Side-chain requirements of a minibinder against a predicted kinase

The site studied on a predicted kinase from Thermodesulforhabdus norvegica posed a problem of mixed chemistry. Its largely helical surface placed aliphatic and aromatic side chains among arginines, acidic residues and exposed backbone groups. Covering nonpolar surface is generally favorable, but any polar group covered with it must give up water, a cost that a binder has to repay or avoid.

Target sequence: MKGKEFVLMIGLPRSGKSTYVDRFLSEYQLVCPDDIRKGLGVKHDRRLEPFVWAVVEAQLRALMERGRPVVLDATNTVNQARSKWIGLAKDYGYEVRLVWIDTPLSVCLDRAKQDGFPESVLLRMYHQLKKEPPDESCSLYKLERIPYESGTPDDGSGESRGDCAQLD

Starting minibinder sequence: SLRERILFLLRIMAKINPRLARRIKDFIEEAEANGKSIDDDNQDFDSFLSTLIKEDVGDDDKKFLEAMRDFYRFKRNQ

Folding the sequences together gives this model.
């Protein structure tokens, strides 16, 4: 039985975050900024980003008020954003788990070439994450770092949901 | 269309508060039955959402309604 647990995904665009969510977190209520962008009919309209994130936050709060297990499928490469979502979940009495899909930059770049994802956005997020990685000793959450192993069945070959801030 | 985008937001809301989502959808459908599209007429739908925000709905549902209204206002002013 799933209790009050919030899973915060962390990973570069094309790291395999959404594949991981689909395979291992199917029982969690999915909150995905990229799905919201698609549904609002935006691709690269920065003027709509505040509305995307307002919907994300509203959805998270409503689900957590009802005690639902929730996963936020976004890149979360900026510590300030991670801290906001962790704090929100703790305010509702949630247990927090960070799942970091630690796929190397080179693999993510190769995948981005195949589907046309902008390298400049991916590099910016790489540098954000490298500058402020998740604190591995923090008591507010459990951290799971998922390493990339060459030759394992690929779970990140295609489209990534949750690349909320990677496109302008 | 703006109508399609509002209906998308209502599908998200319906998974959480189906009664509230139904009320908003009913308003849209009733307006359309009277020849008024939310794509064309901004005051009735805006006023309706504002009324819902003032009602005795939960604080988190209010935040969702506010996000929807702000999106509607932004798109209408383009």
């Amino acid at each position: 039985m799933k209790g009050k647990e919030f899973v915060l995904m962390i990973g570069l665009p094309r790291s395999g975050k959404s594949t991981y969510v689909d395979r291992f977190l199917s029982e969690y209520q999915l909150v995905c900024p990229d799905d919201i962008r698609k549904g609002l009919g935006v691709k690269h309209d920065r003027r709509l980003e505040p509305f995307v994130w307002a919907v994300v936050e509203a959805q998270l709060r409503a689900l957590m008020e009802r005690g639902r297990p929730v996963v936020l499928d976004a890149t979360n490469t900026v510590n300030q954003a991670r801290s906001k979502w962790i704090g929100l979940a703790k305010d509702y009495g949630y247990e927090v788990r960070l799942v970091w899909i630690d796929t190397p930059l080179s693999v993510c770049l190769d995948r981005a070439k195949q589907d046309g994802f902008p390298e400049s956005v991916l590099l910016r997020m790489y540098h954000q994450l490298k500058k402020e990685p998740p604190d591995e000793s923090c008591s507010l959450y459990k951290l799971e770092r998922i390493p990339y192993e060459s030759g394992t069945p690929d779970d990140g070959s295609g489209e990534s949901r949750g690349d909320c801030a990677q496109l302008d | 269309s703006l109508r399609e985008r509002i209906l998308f937001l209502l599908r998200i809301m319906a998974k959480i508060n189906p009664r509230l989502a139904r009320r908003i959808k009913d308003f849209i459908e009733e307006a359309e039955a009277n020849g008024k599209s939310i794509d064309d007429d901004n005051q009735d739908f805006d006023s309706f959402l504002s009324t819902l925000i003032k009602e005795d709905v939960g604080d988190d549902d209010k935040k969702f309604l506010e996000a929807m209204r702000d999106f509607y206002r932004f798109k209408r002013n383009q």

The 78-residue binder met the target with two helices. Its first helix presented Arg5, Phe8, Leu9, Ile12 and Ile16, and its fourth presented Asp60, Lys63, Phe64, Asp70, Phe71 and Phe74. All structures, and the effect of every sequence change, were computed rather than measured. Each trial made substitutions in the best binder so far, termed the reference, and was judged against it.

The first trial combined I12T/Q78D. Binder Ile12 lay against target Gln59, while Gln78, at the binder's end, only grazed target Arg47. In this variant, predicted binding was far weaker than in the reference. No reliable binding arrangement emerged, so the new contacts were unknown, and the trial could not separate the effects of the two substitutions.

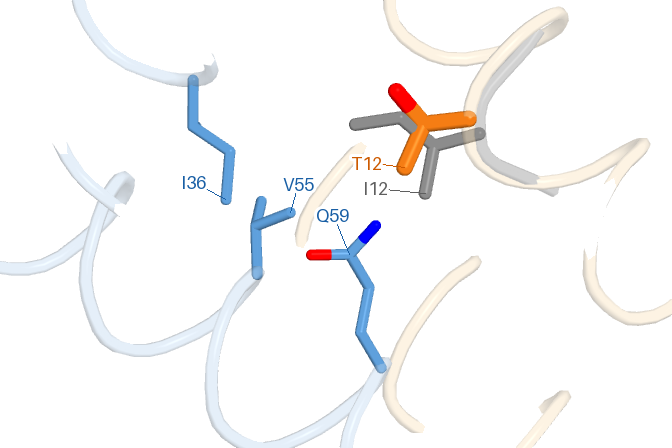
I12T is shown with the old side chain in gray, the new one in orange, and target Ile36, Val55 and Gln59 in blue. The close-ups each come from a single predicted structure, whose polar contacts are dashed; the text follows the consensus of the predictions, so the two can differ.

R5T replaced an arginine that rested on target Leu40 and hydrogen-bonded to its backbone. The result was predicted to be a much looser binder than the reference and could not be placed with confidence. Threonine can donate a hydrogen bond, but its short, branched side chain probably could not reach the target backbone.

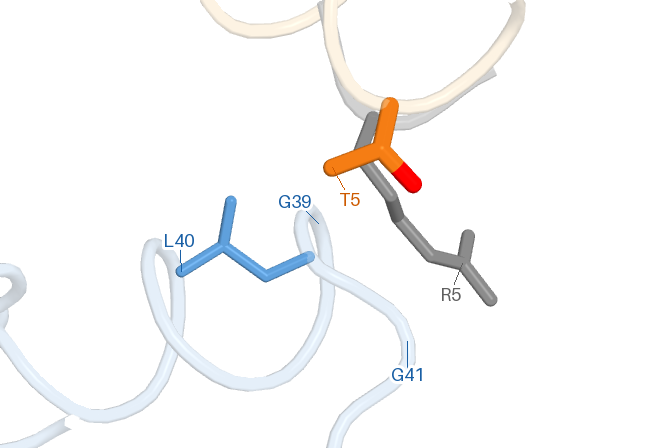
R5T is shown beside target Gly39, Leu40 and Gly41.

I12S changed only the isoleucine that touched target Gln59. Its adoption was predicted to bring a large loss of binding, and the complex had no dependable geometry. Together with the earlier threonine variant, this suggested that binder position 12 needed nonpolar bulk. Although glutamine ends in a polar amide, its methylene groups offer a surface for hydrophobic contact.

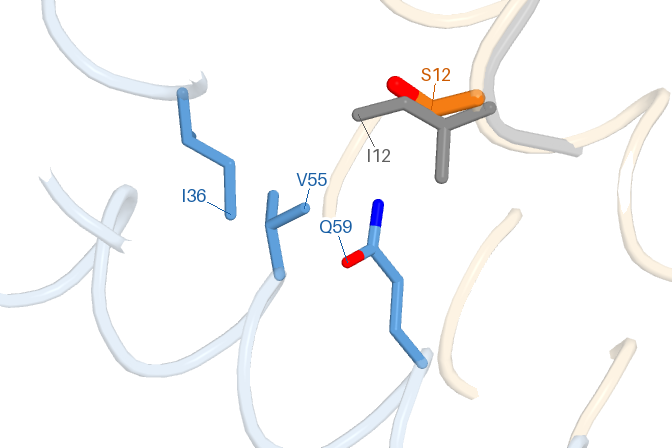
I12S is shown with target Ile36, Val55 and Gln59.

F8A removed a ring that covered target Ile36, Gly39 and Leu40. Relative to the reference, it sharply lowered predicted affinity and left the binder's position uncertain. Glycine exposes a stretch of backbone on which a flat ring can lie, and a methyl group presumably covered too little of it.

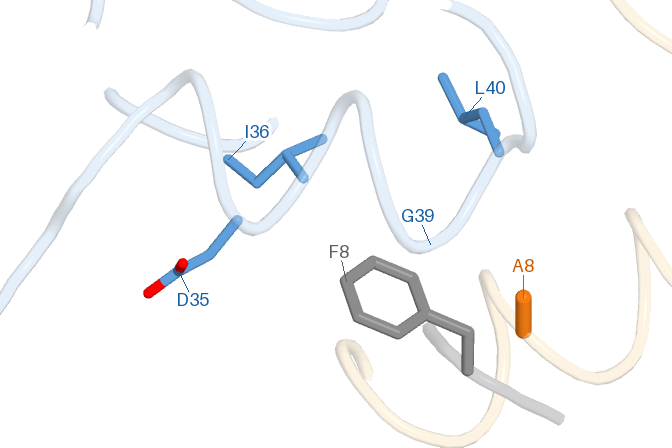
F8A is shown near target Asp35, Ile36, Gly39 and Leu40.

F64Y added a hydroxyl to a ring in contact with target Val55 and Ala58. The variant was expected to bind about as tightly as the reference and was not retained. The tyrosine kept the contact with target Ala58 but not Val55, suggesting some latitude in how this ring sat.

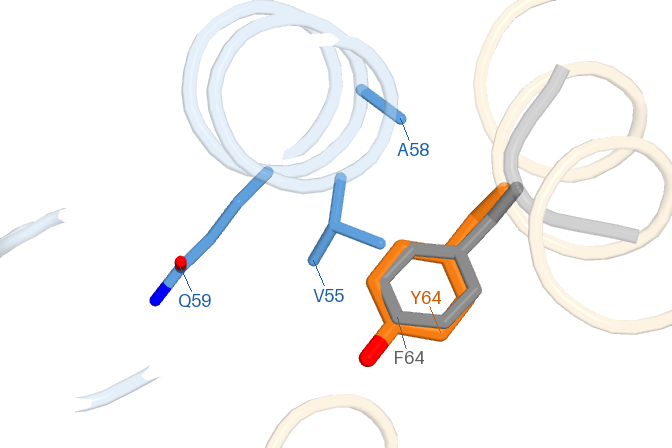
F64Y is shown with target Val55, Ala58 and Gln59.

R5A/F71L altered both binding helices around target Leu40. Binder Arg5 touched that leucine and bonded to its backbone, while binder Phe71 spanned target Leu40 and Phe51. With the pair introduced, the modelled complex was far weaker and had no well-defined arrangement. Loss of the hydrogen-bond donor, the aromatic ring or both could have been responsible.

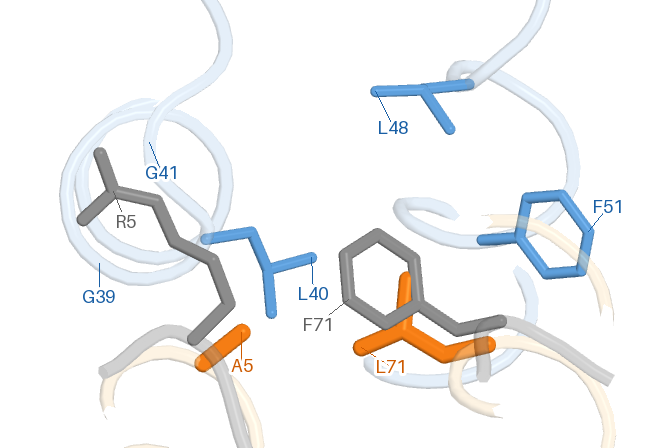
R5A/F71L is shown among target Gly39, Leu40, Gly41, Leu48 and Phe51.

K63P/F74P replaced a lysine lying along target Arg61 and a phenylalanine touching target Arg47, Leu48 and Phe51. In this variant, the computed association was much weaker than in the reference, and no trustworthy complex was obtained. Proline lacks the amide hydrogen needed for helical hydrogen bonding, so the substitutions may have distorted the binder's fourth helix as well as removing contacts.

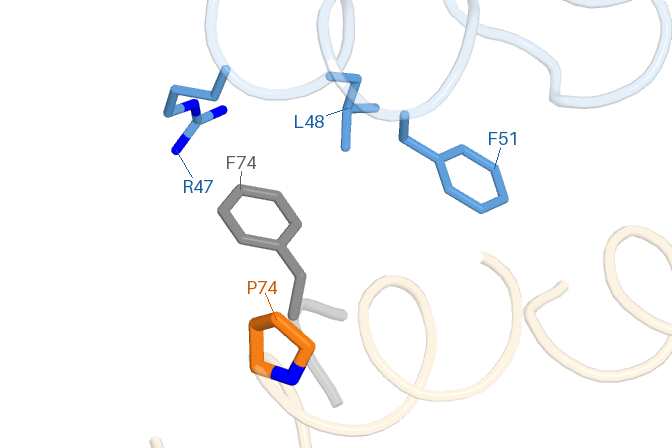
F74P is shown beside target Arg47, Leu48 and Phe51.

D60V replaced an aspartate that touched target Arg61, hydrogen-bonded to target Tyr92 and sat near target Glu65. The resulting design was predicted to be a tighter binder and became the reference. The valine lay against target Arg61 and Ala62. Relief of the repulsion between neighboring carboxylates, together with added nonpolar contact, probably outweighed the lost hydrogen bond.

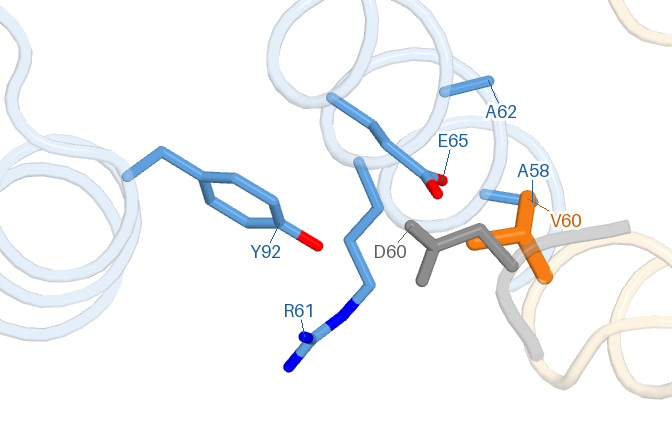
D60V is shown with target Ala58, Arg61, Ala62, Glu65 and Tyr92.

L9I exchanged the leucine that met target Leu40 and Val55 for its isomer. A large loss of binding was predicted. The isoleucine still touched target Leu40, but its other partner was now Phe51 instead of Val55. Since size and hydrophobicity hardly changed, the position of the branch appeared to matter to the fit.

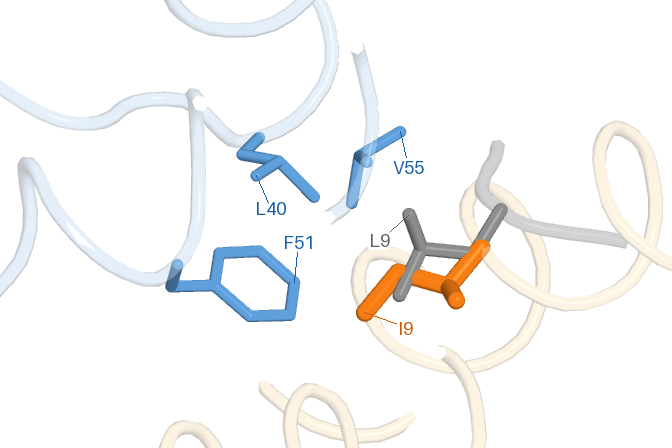
L9I is shown near target Leu40, Phe51 and Val55.

K63G removed a lysine whose positive charge, in the new reference, lay close to that of target Arg61. Predicted affinity stayed near baseline, and the reference was kept. The glycine made only marginal contact with target Ala58. The lysine thus seemed dispensable, although reduced repulsion may have been offset by glycine's poor helix propensity.

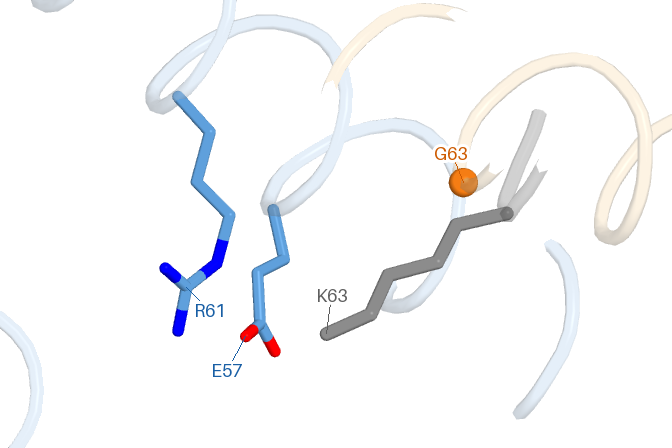
K63G is shown with target Glu57 and Arg61.

F74L put an aliphatic side chain in place of the ring adjoining target Arg47, Leu48 and Phe51. On its own, this substitution was expected to make binding far less tight than in the reference. The leucine merely brushed target Leu48. Because leucine suits helices, the likely cause was the loss of the ring's reach and breadth, which the earlier proline had also lacked.

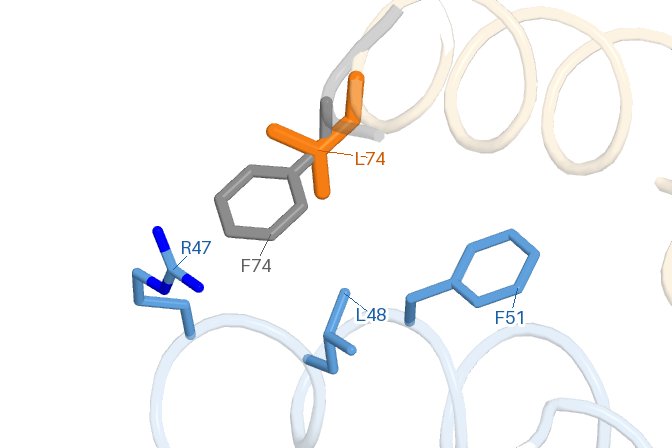
F74L is shown beside target Arg47, Leu48 and Phe51.

F71M replaced the ring spanning target Leu40 and Phe51 with a flexible thioether chain. When it was introduced, the predicted complex was much weaker and its geometry unresolved. Hydrophobicity alone apparently did not replace a rigid aromatic face at this position.

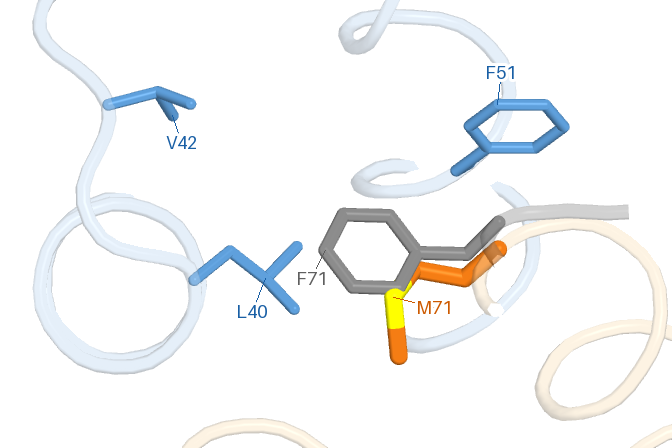
F71M is shown with target Leu40, Val42 and Phe51.

F71S exchanged the same ring, the neighbor of target Leu40 and Phe51, for a small polar residue. Modelled binding was far weaker than in the reference, again without a credible placement. Every variant lacking binder Phe71 had fared poorly, consistent with a need for its ring against this nonpolar patch.

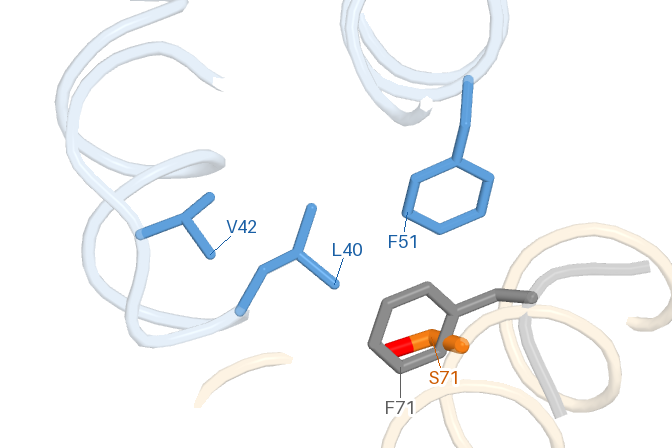
F71S is shown near target Leu40, Val42 and Phe51.

I16F/R76V changed a residue in each binding helix. Binder Ile16 touched target Gln59 and Ala62 and hydrogen-bonded through its own backbone to target Arg66, whereas binder Arg76 had no persistent target contact. The variant was predicted to be a tighter binder, and both substitutions passed into the reference. The new phenylalanine kept the backbone bond and rested on target Ala62 and Arg66, while the valine found no lasting partner. A ring lying along an arginine was a plausible source of the gain, but neither substitution was tested alone.

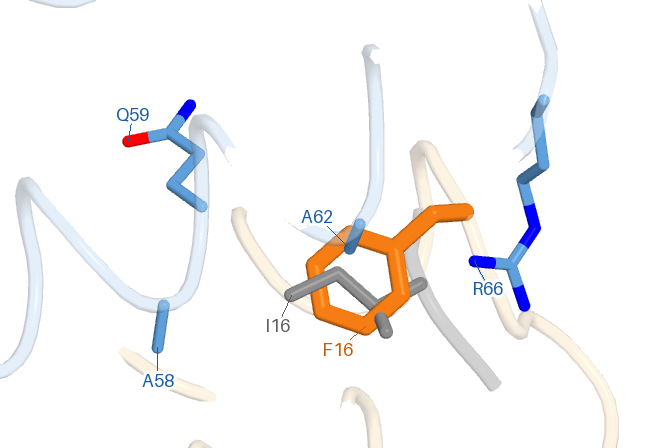
I16F is shown with target Ala58, Gln59, Ala62 and Arg66.

A67I enlarged an alanine that lightly touched target Phe51, Ala54 and Val55. The predicted result was a large improvement in binding, and the variant became the reference. The isoleucine settled against target Ala54 and Val55, probably filling nonpolar space that the methyl group had left open. Elsewhere, binder Arg5 gained a hydrogen bond to the backbone of target Lys38, while binder Val60 and Phe64 lost contact with target Glu65 and Ala58, respectively.

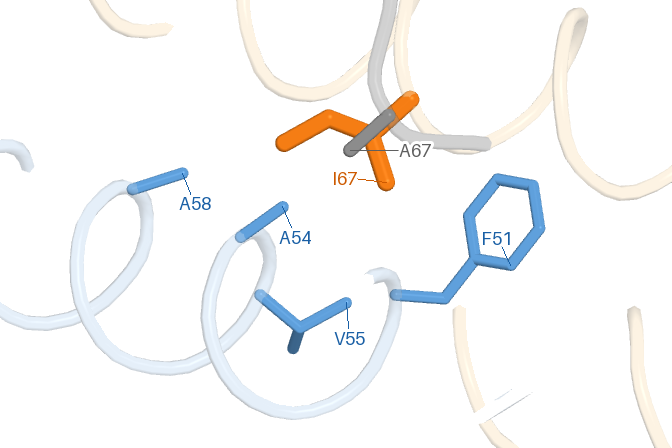
A67I is shown among target Phe51, Ala54, Val55 and Ala58.

R22Y altered a residue on the binder's second helix that had no consistent contact with the target. It left computed affinity at about the reference level and was not carried forward. The tyrosine likewise stayed out of the interface, which probably explained the lack of effect.

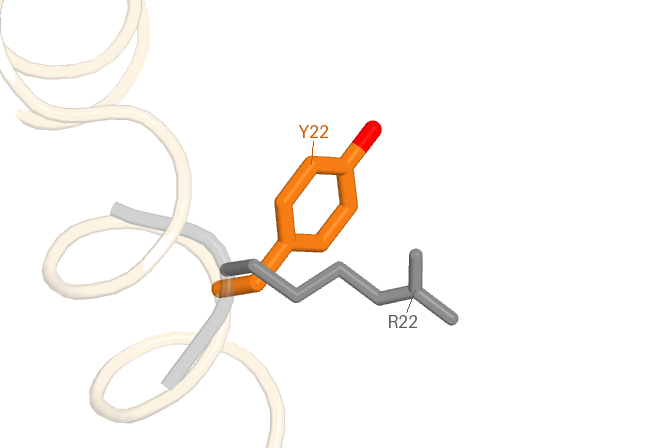
R22Y is shown with no target residue close enough to be drawn.

R5Q replaced the arginine that by then bonded to the backbone of target Lys38 and Gly39 while resting on target Leu40. The variant was expected to bind about as tightly as the reference, which remained unchanged. The glutamine lay against target Leu40 and hydrogen-bonded to its backbone. Although threonine and alanine had been tried in an earlier design, the comparison suggested that reach and hydrogen-bond donation mattered more than positive charge.

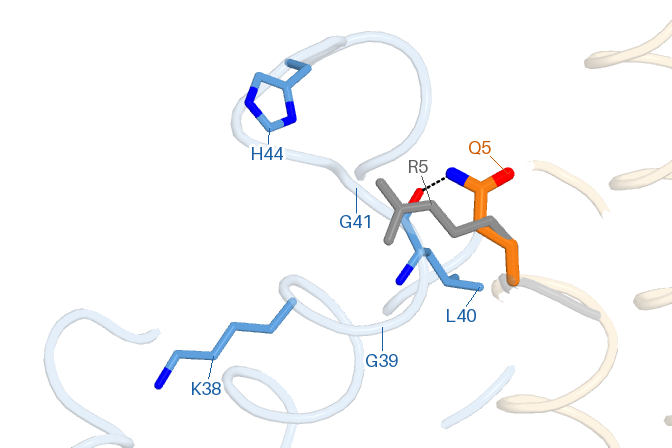
R5Q is shown with target Lys38, Gly39, Leu40, Gly41 and His44.

I67Y substituted an aromatic residue for the isoleucine on target Ala54 and Val55. With tyrosine introduced, the modelled complex was far weaker. The ring touched target Ala54 and Ala58 but not Val55. Binder Phe8 gained contact with target Leu40, but binder Arg5 lost its bond to target Lys38, binder Lys15 its backbone bond to target Arg68, and binder Val60 its contact with target Arg61. These scattered changes suggested that tyrosine was too large for the space and displaced the binder.

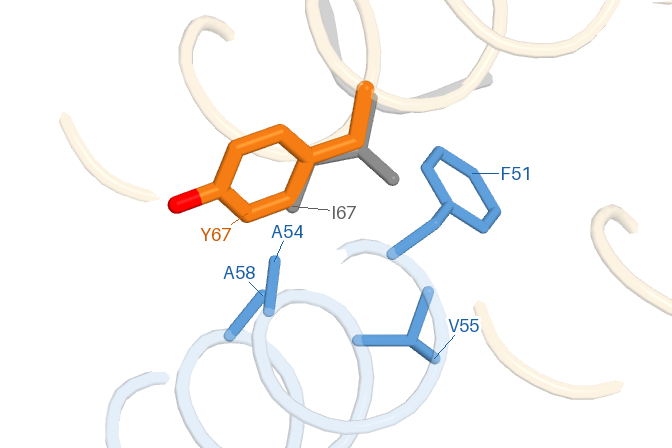
I67Y is shown beside target Phe51, Ala54, Val55 and Ala58.

The best design overall carried I16F/D60V/A67I/R76V. Its interface was modelled with confidence, and it was predicted to bind far better than the starting design.

Final minibinder sequence: SLRERILFLLRIMAKFNPRLARRIKDFIEEAEANGKSIDDDNQDFDSFLSTLIKEDVGDVDKKFLEIMRDFYRFKVNQ

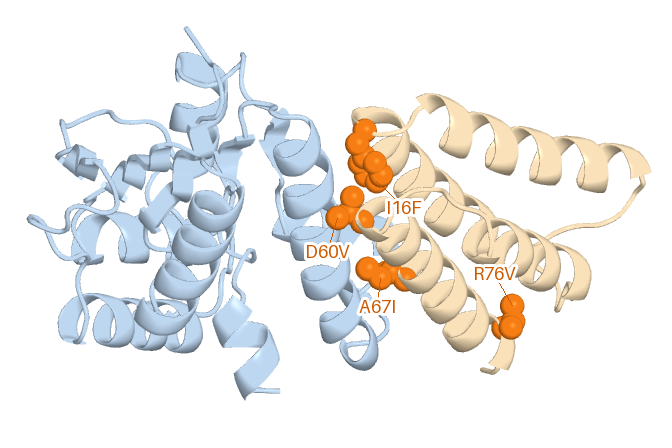
The whole final complex is shown with the target in pale blue, the binder in pale orange, and side chains that differ from the start as orange spheres.

Taken together, the predictions favored closely fitted nonpolar side chains over the target surface formed by Ile36, Leu40, Leu48, Phe51, Ala54 and Val55. On the binder, this meant phenylalanine at positions 8, 71 and 74, leucine rather than its isomer at 9, and a medium aliphatic residue at 67, where isoleucine surpassed both alanine and tyrosine. Position 12 favored isoleucine against target Gln59, and position 5 a long hydrogen-bond donor, arginine or glutamine, able to reach the target backbone around Leu40.

Near target Ala62 and Glu65, the predictions preferred valine to an acid at binder position 60. Phenylalanine at 16 was also favored, though only tested alongside R76V. The final model included a salt bridge from binder Asp61 to target Arg66, a hydrogen bond from binder Gln78 to target Asp45, and contact between binder Asp70 and target Phe51, but no trial isolated their contributions. Binder positions 22, 63 and 64 each tolerated a substitution. The changes to avoid, on this computed evidence, were shortening the side chains at 5 and 12, replacing the key rings even with other hydrophobic residues, overfilling position 67 and, probably, placing proline within a binding helix.